# Side chain by side chain: a nanobody against a winged helix protein

The starting design is a 121-residue nanobody (VHH), modelled against a winged helix-turn-helix domain-containing protein from a Nanoarchaeota archaeon. It sits across a target helix and nearby loops.

Target sequence: MIKHPELISFILRAKNRKRILSLLEKEYKLPAQLMKETGMYKSHVSRTLKELKDKRLIACKNPDDHTFRFYTLTKKGKVILKEVKEELV

Starting nanobody: QVQLQESGGGLVQPGGSLRLSCAASGRTSSRYYTSWFRQAPGKEREFVATASSDMRSIFYADSVQGRFTVSRDNAKNTVYLQMNSLKPEDTAVYYCAIYDFLSSTSLETYWGQGTQVTVSS

Co-folded model of the target and the binder:
């Protein structure tokens, strides 16, 4: 049974959304680390992070820091990522 | 280049305290983060705590919140991790790391060699 079909579809429509969620599952990441690990340009990482944050799938741990922003999955993001992985099996 | 040396690890009983040190040498930018990680045998490395070099941004893993405190001695260029109310679950090798931007997209990460903390009755 699919509990969040709209969010699953949102993630699957862009390969980079799932990729960034998966990288954030294991530890906090800075945008510069995500750029290096994905090969994405800064603008693409920034846009993807904003899209995921707007859906409340990720959060910035230290939002007042304008240089070092550490991102992680929210509880919702962990649940949705697990459902995405199960849907593709 | 930045070199990091952790110290202060040891054997302690549950409920005890230890203070770890992370001494940095070499050149950094004016603002960077020093982070603490730990790794127990057979487990993935996990985040413990981090602080900005100006100490204005500090956050902890939930598992250590309220028990561990980060502080800094600017004169010695050393970050401390004060660990109180230690539990057997805190047993691990503790590493410090520095995250420093050399340019807008060039993040350098420097790691120490680790110090062993063992909490055992």
């Amino acid at each position: 049974m699919i509990k969040h079909p709209e969010l699953i579809s949102f993630i699957l429509r862009a390969k980079n959304r799932k990729r960034i969620l998966s990288l954030l599952e294991k530890e906090y990441k800075l945008p510069a680390q995500l750029m290096k690990e994905t090969g994405m340009y800064k603008s693409h990482v920034s846009r993807t992070l904003k899209e995921l944050k707007d859906k409340r799938l990720i959060a910035c741990k230290n939002p007042d820091d304008h240089t070092f922003r550490f991102y992680t999955l929210t509880k919702k993001g962990k649940v949705i990522l697990k459902e995405v992985k199960e849907e593709l099996v | 280049q930045v070199q990091l040396q952790e110290s202060g690890g040891g054997l302690v009983q549950p409920g005890g305290s230890l203070r770890l040190s992370c001494a940095a040498s070499g050149r950094t930018s004016s603002r960077y983060y020093t982070s603490w990680f730990r790794q127990a045998p057979g487990k993935e490395r996990e985040f413990v705590a981090t602080a900005s070099s100006d100490m204005r941004s500090i956050f902890y893993a939930d598992s250590v919140q309220g028990r561990f405190t980060v502080s800094r001695d600017n004169a010695k260029n050393t970050v401390y991790l004060q660990m109180n109310s230690l539990k057997p679950e805190d047993t691990a090798v503790y590493y410090c790391a520095i995250y420093d931007f050399l340019s807008s997209t060039s993040l350098e990460t420097y790691w120490g060699q680790g110090t062993q903390v063992t909490v055992s009755s």

Numbering runs sequentially along each chain and follows no antibody scheme. In the binder's CDR1 loop, R31 forms a salt bridge with target D65, while Y33 hydrogen-bonds to target N62 and D65 and rests against F68 and F70. Framework F47 and CDR2's F59 meet target Y28, with F59 also reaching K61, N62 and F70. In CDR3, Y99, F101, T105 and L107 cover a largely hydrophobic patch that includes target L30, A32, M35, F68 and F70.

Every structure and outcome here is a computed prediction, with no binding measured.

## 1. T105R

Q: Binder T105, in CDR3, lies against target M35. What happens when it becomes a long, positively charged arginine?

A: The design scores above the start and becomes the running best. R105 gives up the M35 contact and finds no lasting partner, so its own contacts do not explain the gain.

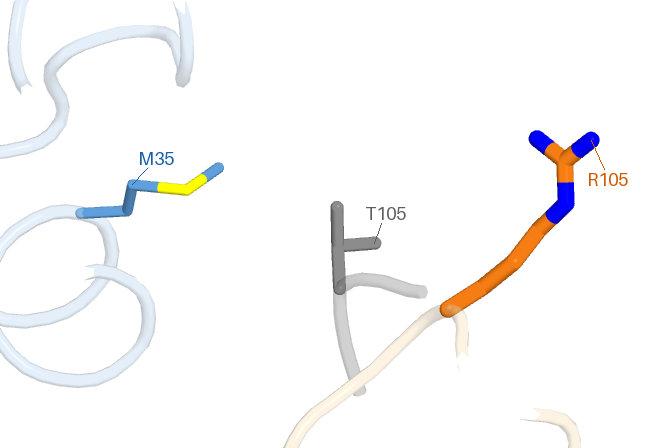
T105R beside target M35, with the old side chain in gray, the new one in orange and target residues in blue. Here and below, any dashes link polar atoms that lie close in one sampled model; only those that persist from model to model count as bonds in the text.

## 2. F101W

Q: In CDR3, F101 nestles against target A32, T67 and F68. How does the larger ring system of tryptophan fare?

A: It scores below the running best, so F101 stays. W101 touches the same residues, but binder L107 loses its backbone hydrogen bond to target K36. The extra bulk may nudge CDR3 out of position.

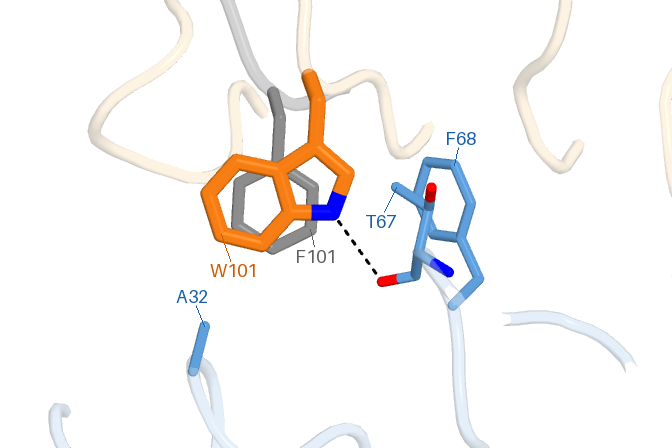
F101W with target A32, T67 and F68.

## 3. L107V

Q: Binder L107 contacts target L30, A32 and Q33, and its backbone hydrogen-bonds to K36. What does a shorter valine do at this CDR3 position?

A: This design scores far below the running best and is set aside. The nanobody can no longer be placed reliably on the target. Valine branches right next to the backbone, and that shape may fit the site less well than leucine's.

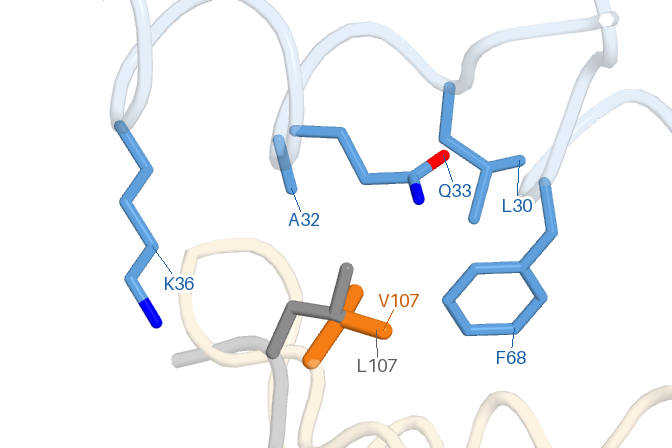
L107V with target L30, A32, Q33, K36 and F68.

## 4. S106A

Q: Next door in CDR3, S106 has no consistent contact with the target. Does a swap to alanine matter?

A: The design scores about level with the running best, and serine stays. A106 finds no regular partner either, which suggests the serine hydroxyl contributes little.

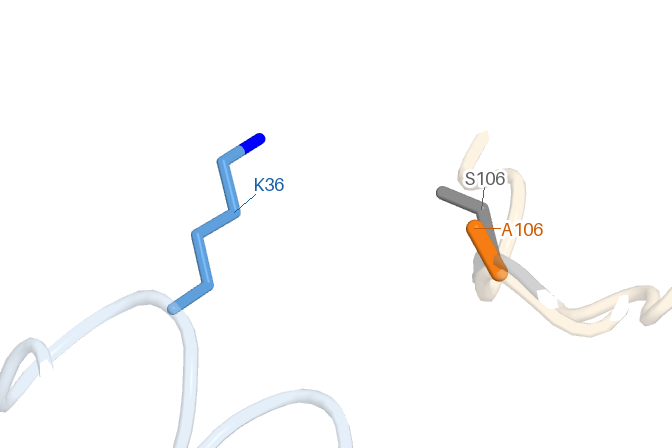
S106A shown with target K36.

## 5. F59Y

Q: In the running best, CDR2's F59 leans on target K61 and F70. What if it gains a hydroxyl and becomes tyrosine?

A: The result scores far below the running best, which keeps F59. No trustworthy binding arrangement emerges. One possibility is that the hydroxyl is crowded, or buried without a hydrogen-bond partner.

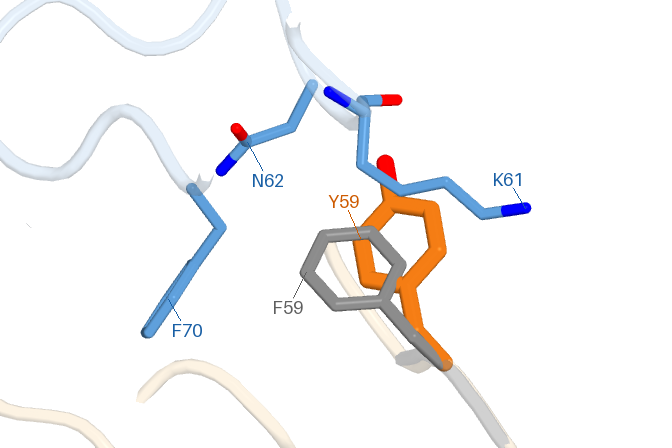
F59Y laid onto the earlier design's pose, with target K61, N62 and F70.

## 6. S57H

Q: Binder S57, in CDR2, only grazes target N62. How does histidine, with its longer reach, compare?

A: The two designs score about the same, and the swap is not kept. H57 presses against target N62 and D65, while binder R105 ends up near the similarly positive target K42. Added contact and added repulsion may offset each other.

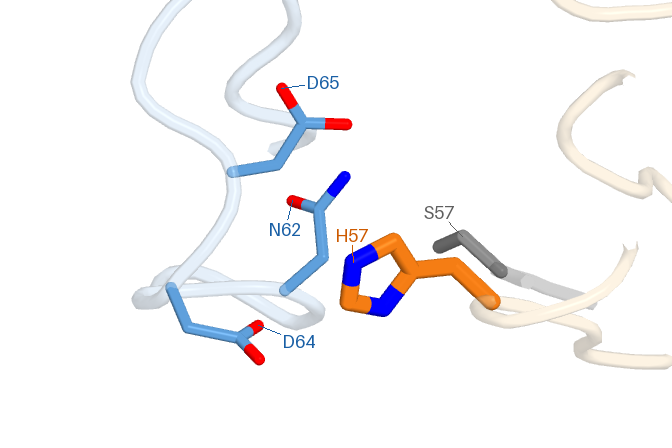
S57H with target N62, D64 and D65.

## 7. Y32F

Q: In CDR1, Y32 just brushes target F68. What comes of removing its hydroxyl to leave phenylalanine?

A: The design scores on a par with the running best, so Y32 remains. F32 makes the same faint contact, although binder L107's backbone hydrogen bond to target K36 drops out. The hydroxyl appears dispensable.

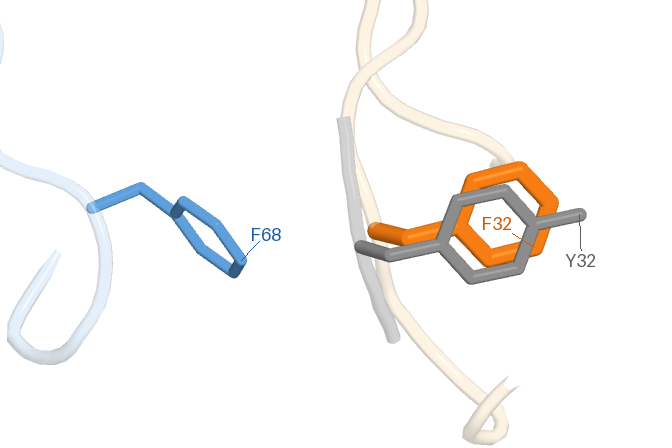
Y32F beside target F68.

## 8. L107I

Q: Binder L107 sits against target L30, A32 and Q33, its backbone hydrogen-bonded to K36. What about isoleucine, which has the same atoms arranged differently?

A: Isoleucine scores far below the running best, and leucine stays. The binder's placement becomes uncertain, as it does with valine. Both replacements branch at the beta carbon, next to the backbone, so shape probably matters here beyond size or hydrophobicity.

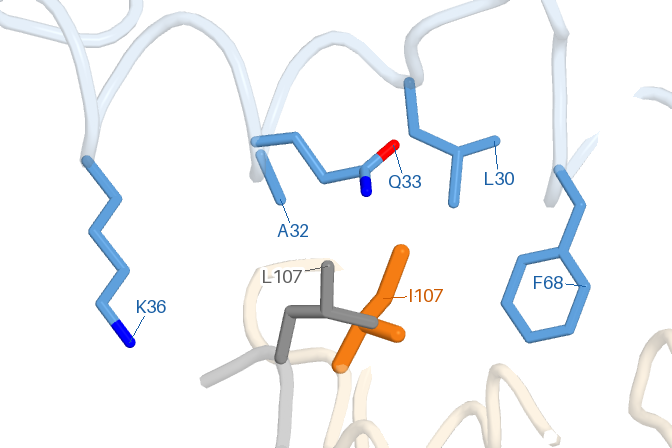
L107I with target L30, A32, Q33, K36 and F68.

## 9. Y32I

Q: Binder Y32 has only a glancing contact with target F68. What happens when isoleucine replaces the aromatic residue?

A: The design scores far below the running best and is dropped. I32 has no stable target contact. The binder loses R31's salt bridge to target D65, F101's contact with A32 and L107's backbone bond to K36, while binder Y33 and E44 gain packing against target D65 and K26, respectively. Such scattered changes suggest that the ring helps organize the binder's loops.

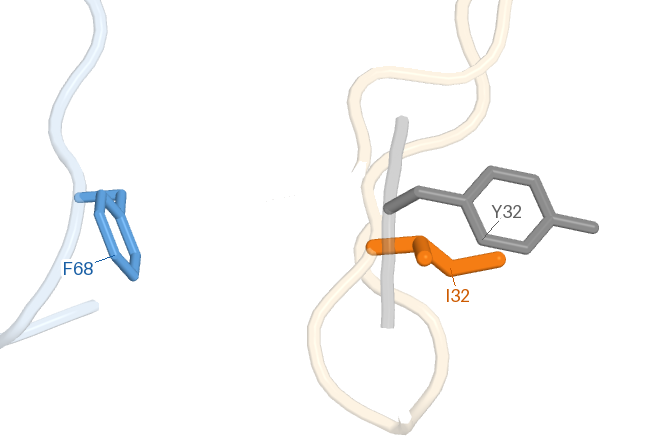
Y32I shown with target F68.

## 10. Y32T

Q: How does small, polar threonine do in place of binder Y32, at the fringe of target F68?

A: It too scores far below the running best, leaving Y32 in place. The prediction settles on no dependable complex. Since phenylalanine is tolerated, the missing ring is again the likely cause.

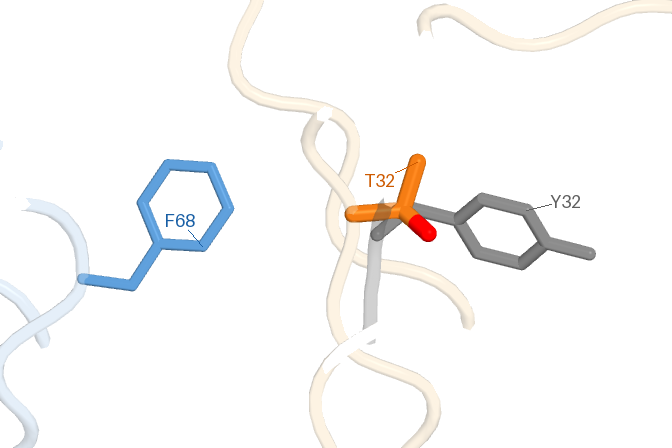
Y32T shown with target F68.

## 11. Y33F

Q: CDR1's Y33 hydrogen-bonds to target N62 and D65 and lies against F68 and F70. What follows when phenylalanine takes over?

A: This design scores far below the running best and is not carried forward. The binder shifts, and of those partners F33 keeps only F70. Binder R31 loses its salt bridge to target D65 and Y99 its contact with L30, though a like-charge pairing of binder R45 with target K29 also disappears. Without its polar anchor, the large ring may sit poorly.

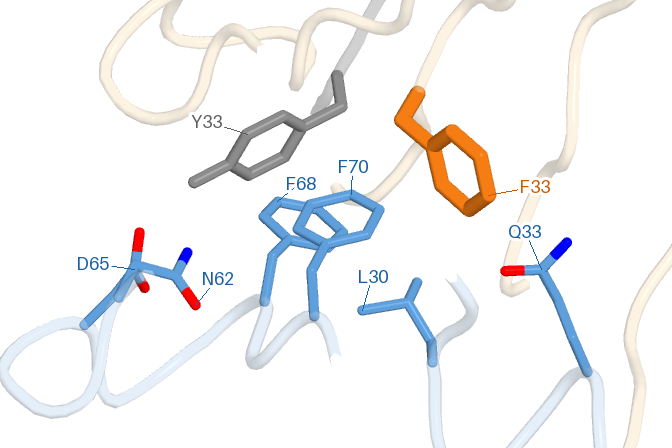
Y33F with target L30, Q33, N62, D65, F68 and F70.

## 12. Y33V

Q: Suppose binder Y33, with its hydrogen bonds to target N62 and D65 and its ring against F68 and F70, becomes valine. How does that fare?

A: Valine scores above the running best, and Y33V joins T105R. The binder shifts, with V33 touching both target F68 and F70. Binder R31 now meets target T67, T50 meets F70 and S52 meets F68. Salt bridges from binder R31 to target D65 and from R45 to E27 vanish, as does R45's like-charge approach to K29.

Phenylalanine and valine both give up the hydrogen bonds, so that loss cannot explain their opposite outcomes. The smaller side chain plausibly lets its neighbours settle around the target's aromatic rings.

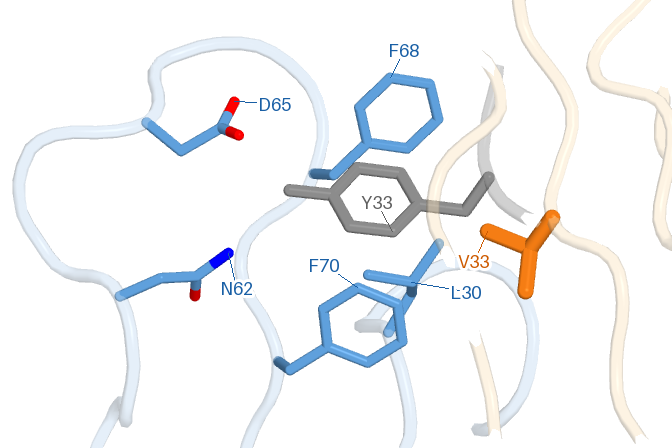
Y33V with target L30, N62, D65, F68 and F70.

## 13. T109K

Q: Near the end of CDR3, T109 lightly touches target K36. What does lysine do here?

A: The swap scores far below the running best and is discarded. With no reliable placement, there are no new contacts to interpret, but repulsion between the new lysine and target K36 is a reasonable guess.

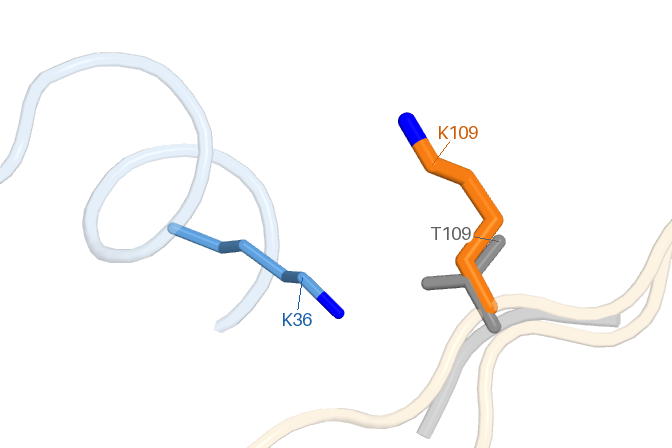
T109K laid onto the earlier design's pose, with target K36.

## 14. F101L

Q: Binder F101 now rests on target L30, A32 and F68. What happens with leucine, which is hydrophobic but has no ring?

A: The design scores above the running best and takes its place. L101 keeps target L30 and F68, and binder L107 picks up A32, while binder S57 loses a hydrogen bond to target D65. Together with the tryptophan result, this suggests that less bulk lets CDR3 fit the helix more comfortably.

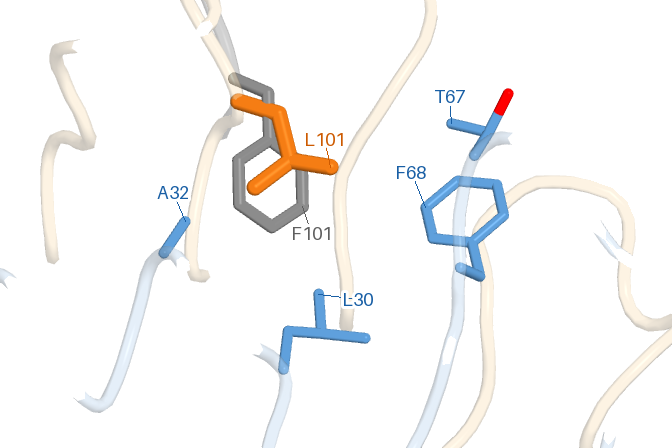
F101L with target L30, A32, T67 and F68.

## 15. T50W

Q: In CDR2, T50 sits against target F70. How does tryptophan fare beside that aromatic ring?

A: It scores far below the running best, so T50 stays. The modelled complex is too uncertain to read. Most likely, a space that suits threonine cannot hold so large a side chain.

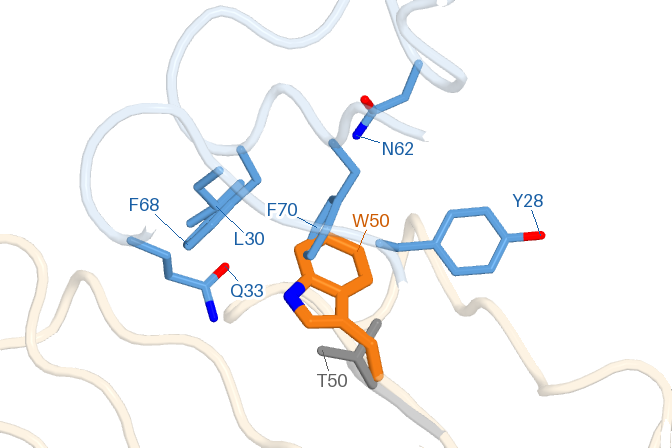
T50W laid onto the earlier design's pose, with target Y28, L30, Q33, N62, F68 and F70.

## 16. Y32P

Q: Binder Y32 still skims target F68. What is the effect of proline, which restricts the backbone?

A: The design scores below the running best, and tyrosine is retained. P32 keeps a faint touch on target F68, while binder R31 gains contact with that ring and binder D54 loses it. This again fits an aromatic residue at position 32 supporting the loops.

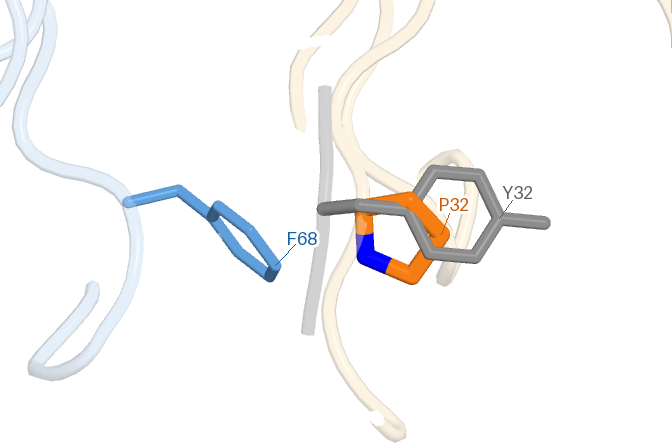
Y32P beside target F68.

## What this target wants from a binder

The overall best is design 14, which carries Y33V, F101L and T105R. It scores far above the start, and its interface is predicted with confidence.

Final nanobody: QVQLQESGGGLVQPGGSLRLSCAASGRTSSRYVTSWFRQAPGKEREFVATASSDMRSIFYADSVQGRFTVSRDNAKNTVYLQMNSLKPEDTAVYYCAIYDLLSSRSLETYWGQGTQVTVSS

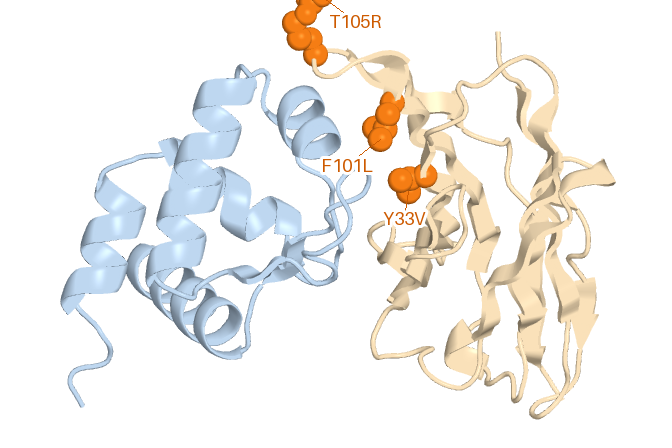
The whole final complex, with the target in pale blue, the binder in pale orange and the side chains that differ from the start as orange spheres.

The predictions favor compact hydrophobic side chains over target L30, F68 and F70. Binder V33 touches all of these and L101 covers L30 and F68, with small T50 and S52 fitting alongside. At the helix, they favor leucine at binder position 107, which meets target A32 and Q33 and hydrogen-bonds through its backbone to K36. Binder Y99 also rests on Q33.

Around this core, binder F47 covers target E27 and Y28, and F59 spans Y28, K61, N62 and F70. Binder S57 hydrogen-bonds to target N62, and R31 lies against T67. Binder D54 touches target F68, despite sitting near the like-charged D65. The predictions also prefer an aromatic residue at binder position 32 and arginine over threonine at 105, though neither makes much direct contact.

The binder swaps they disfavor are tryptophan at 50 or 101, beta-branched residues at 107, tyrosine at 59, phenylalanine at 33, lysine at 109 and the non-aromatic residues tried at 32. Overall, predicted binding seems to depend more on a close hydrophobic fit than on larger side chains or on keeping every salt bridge.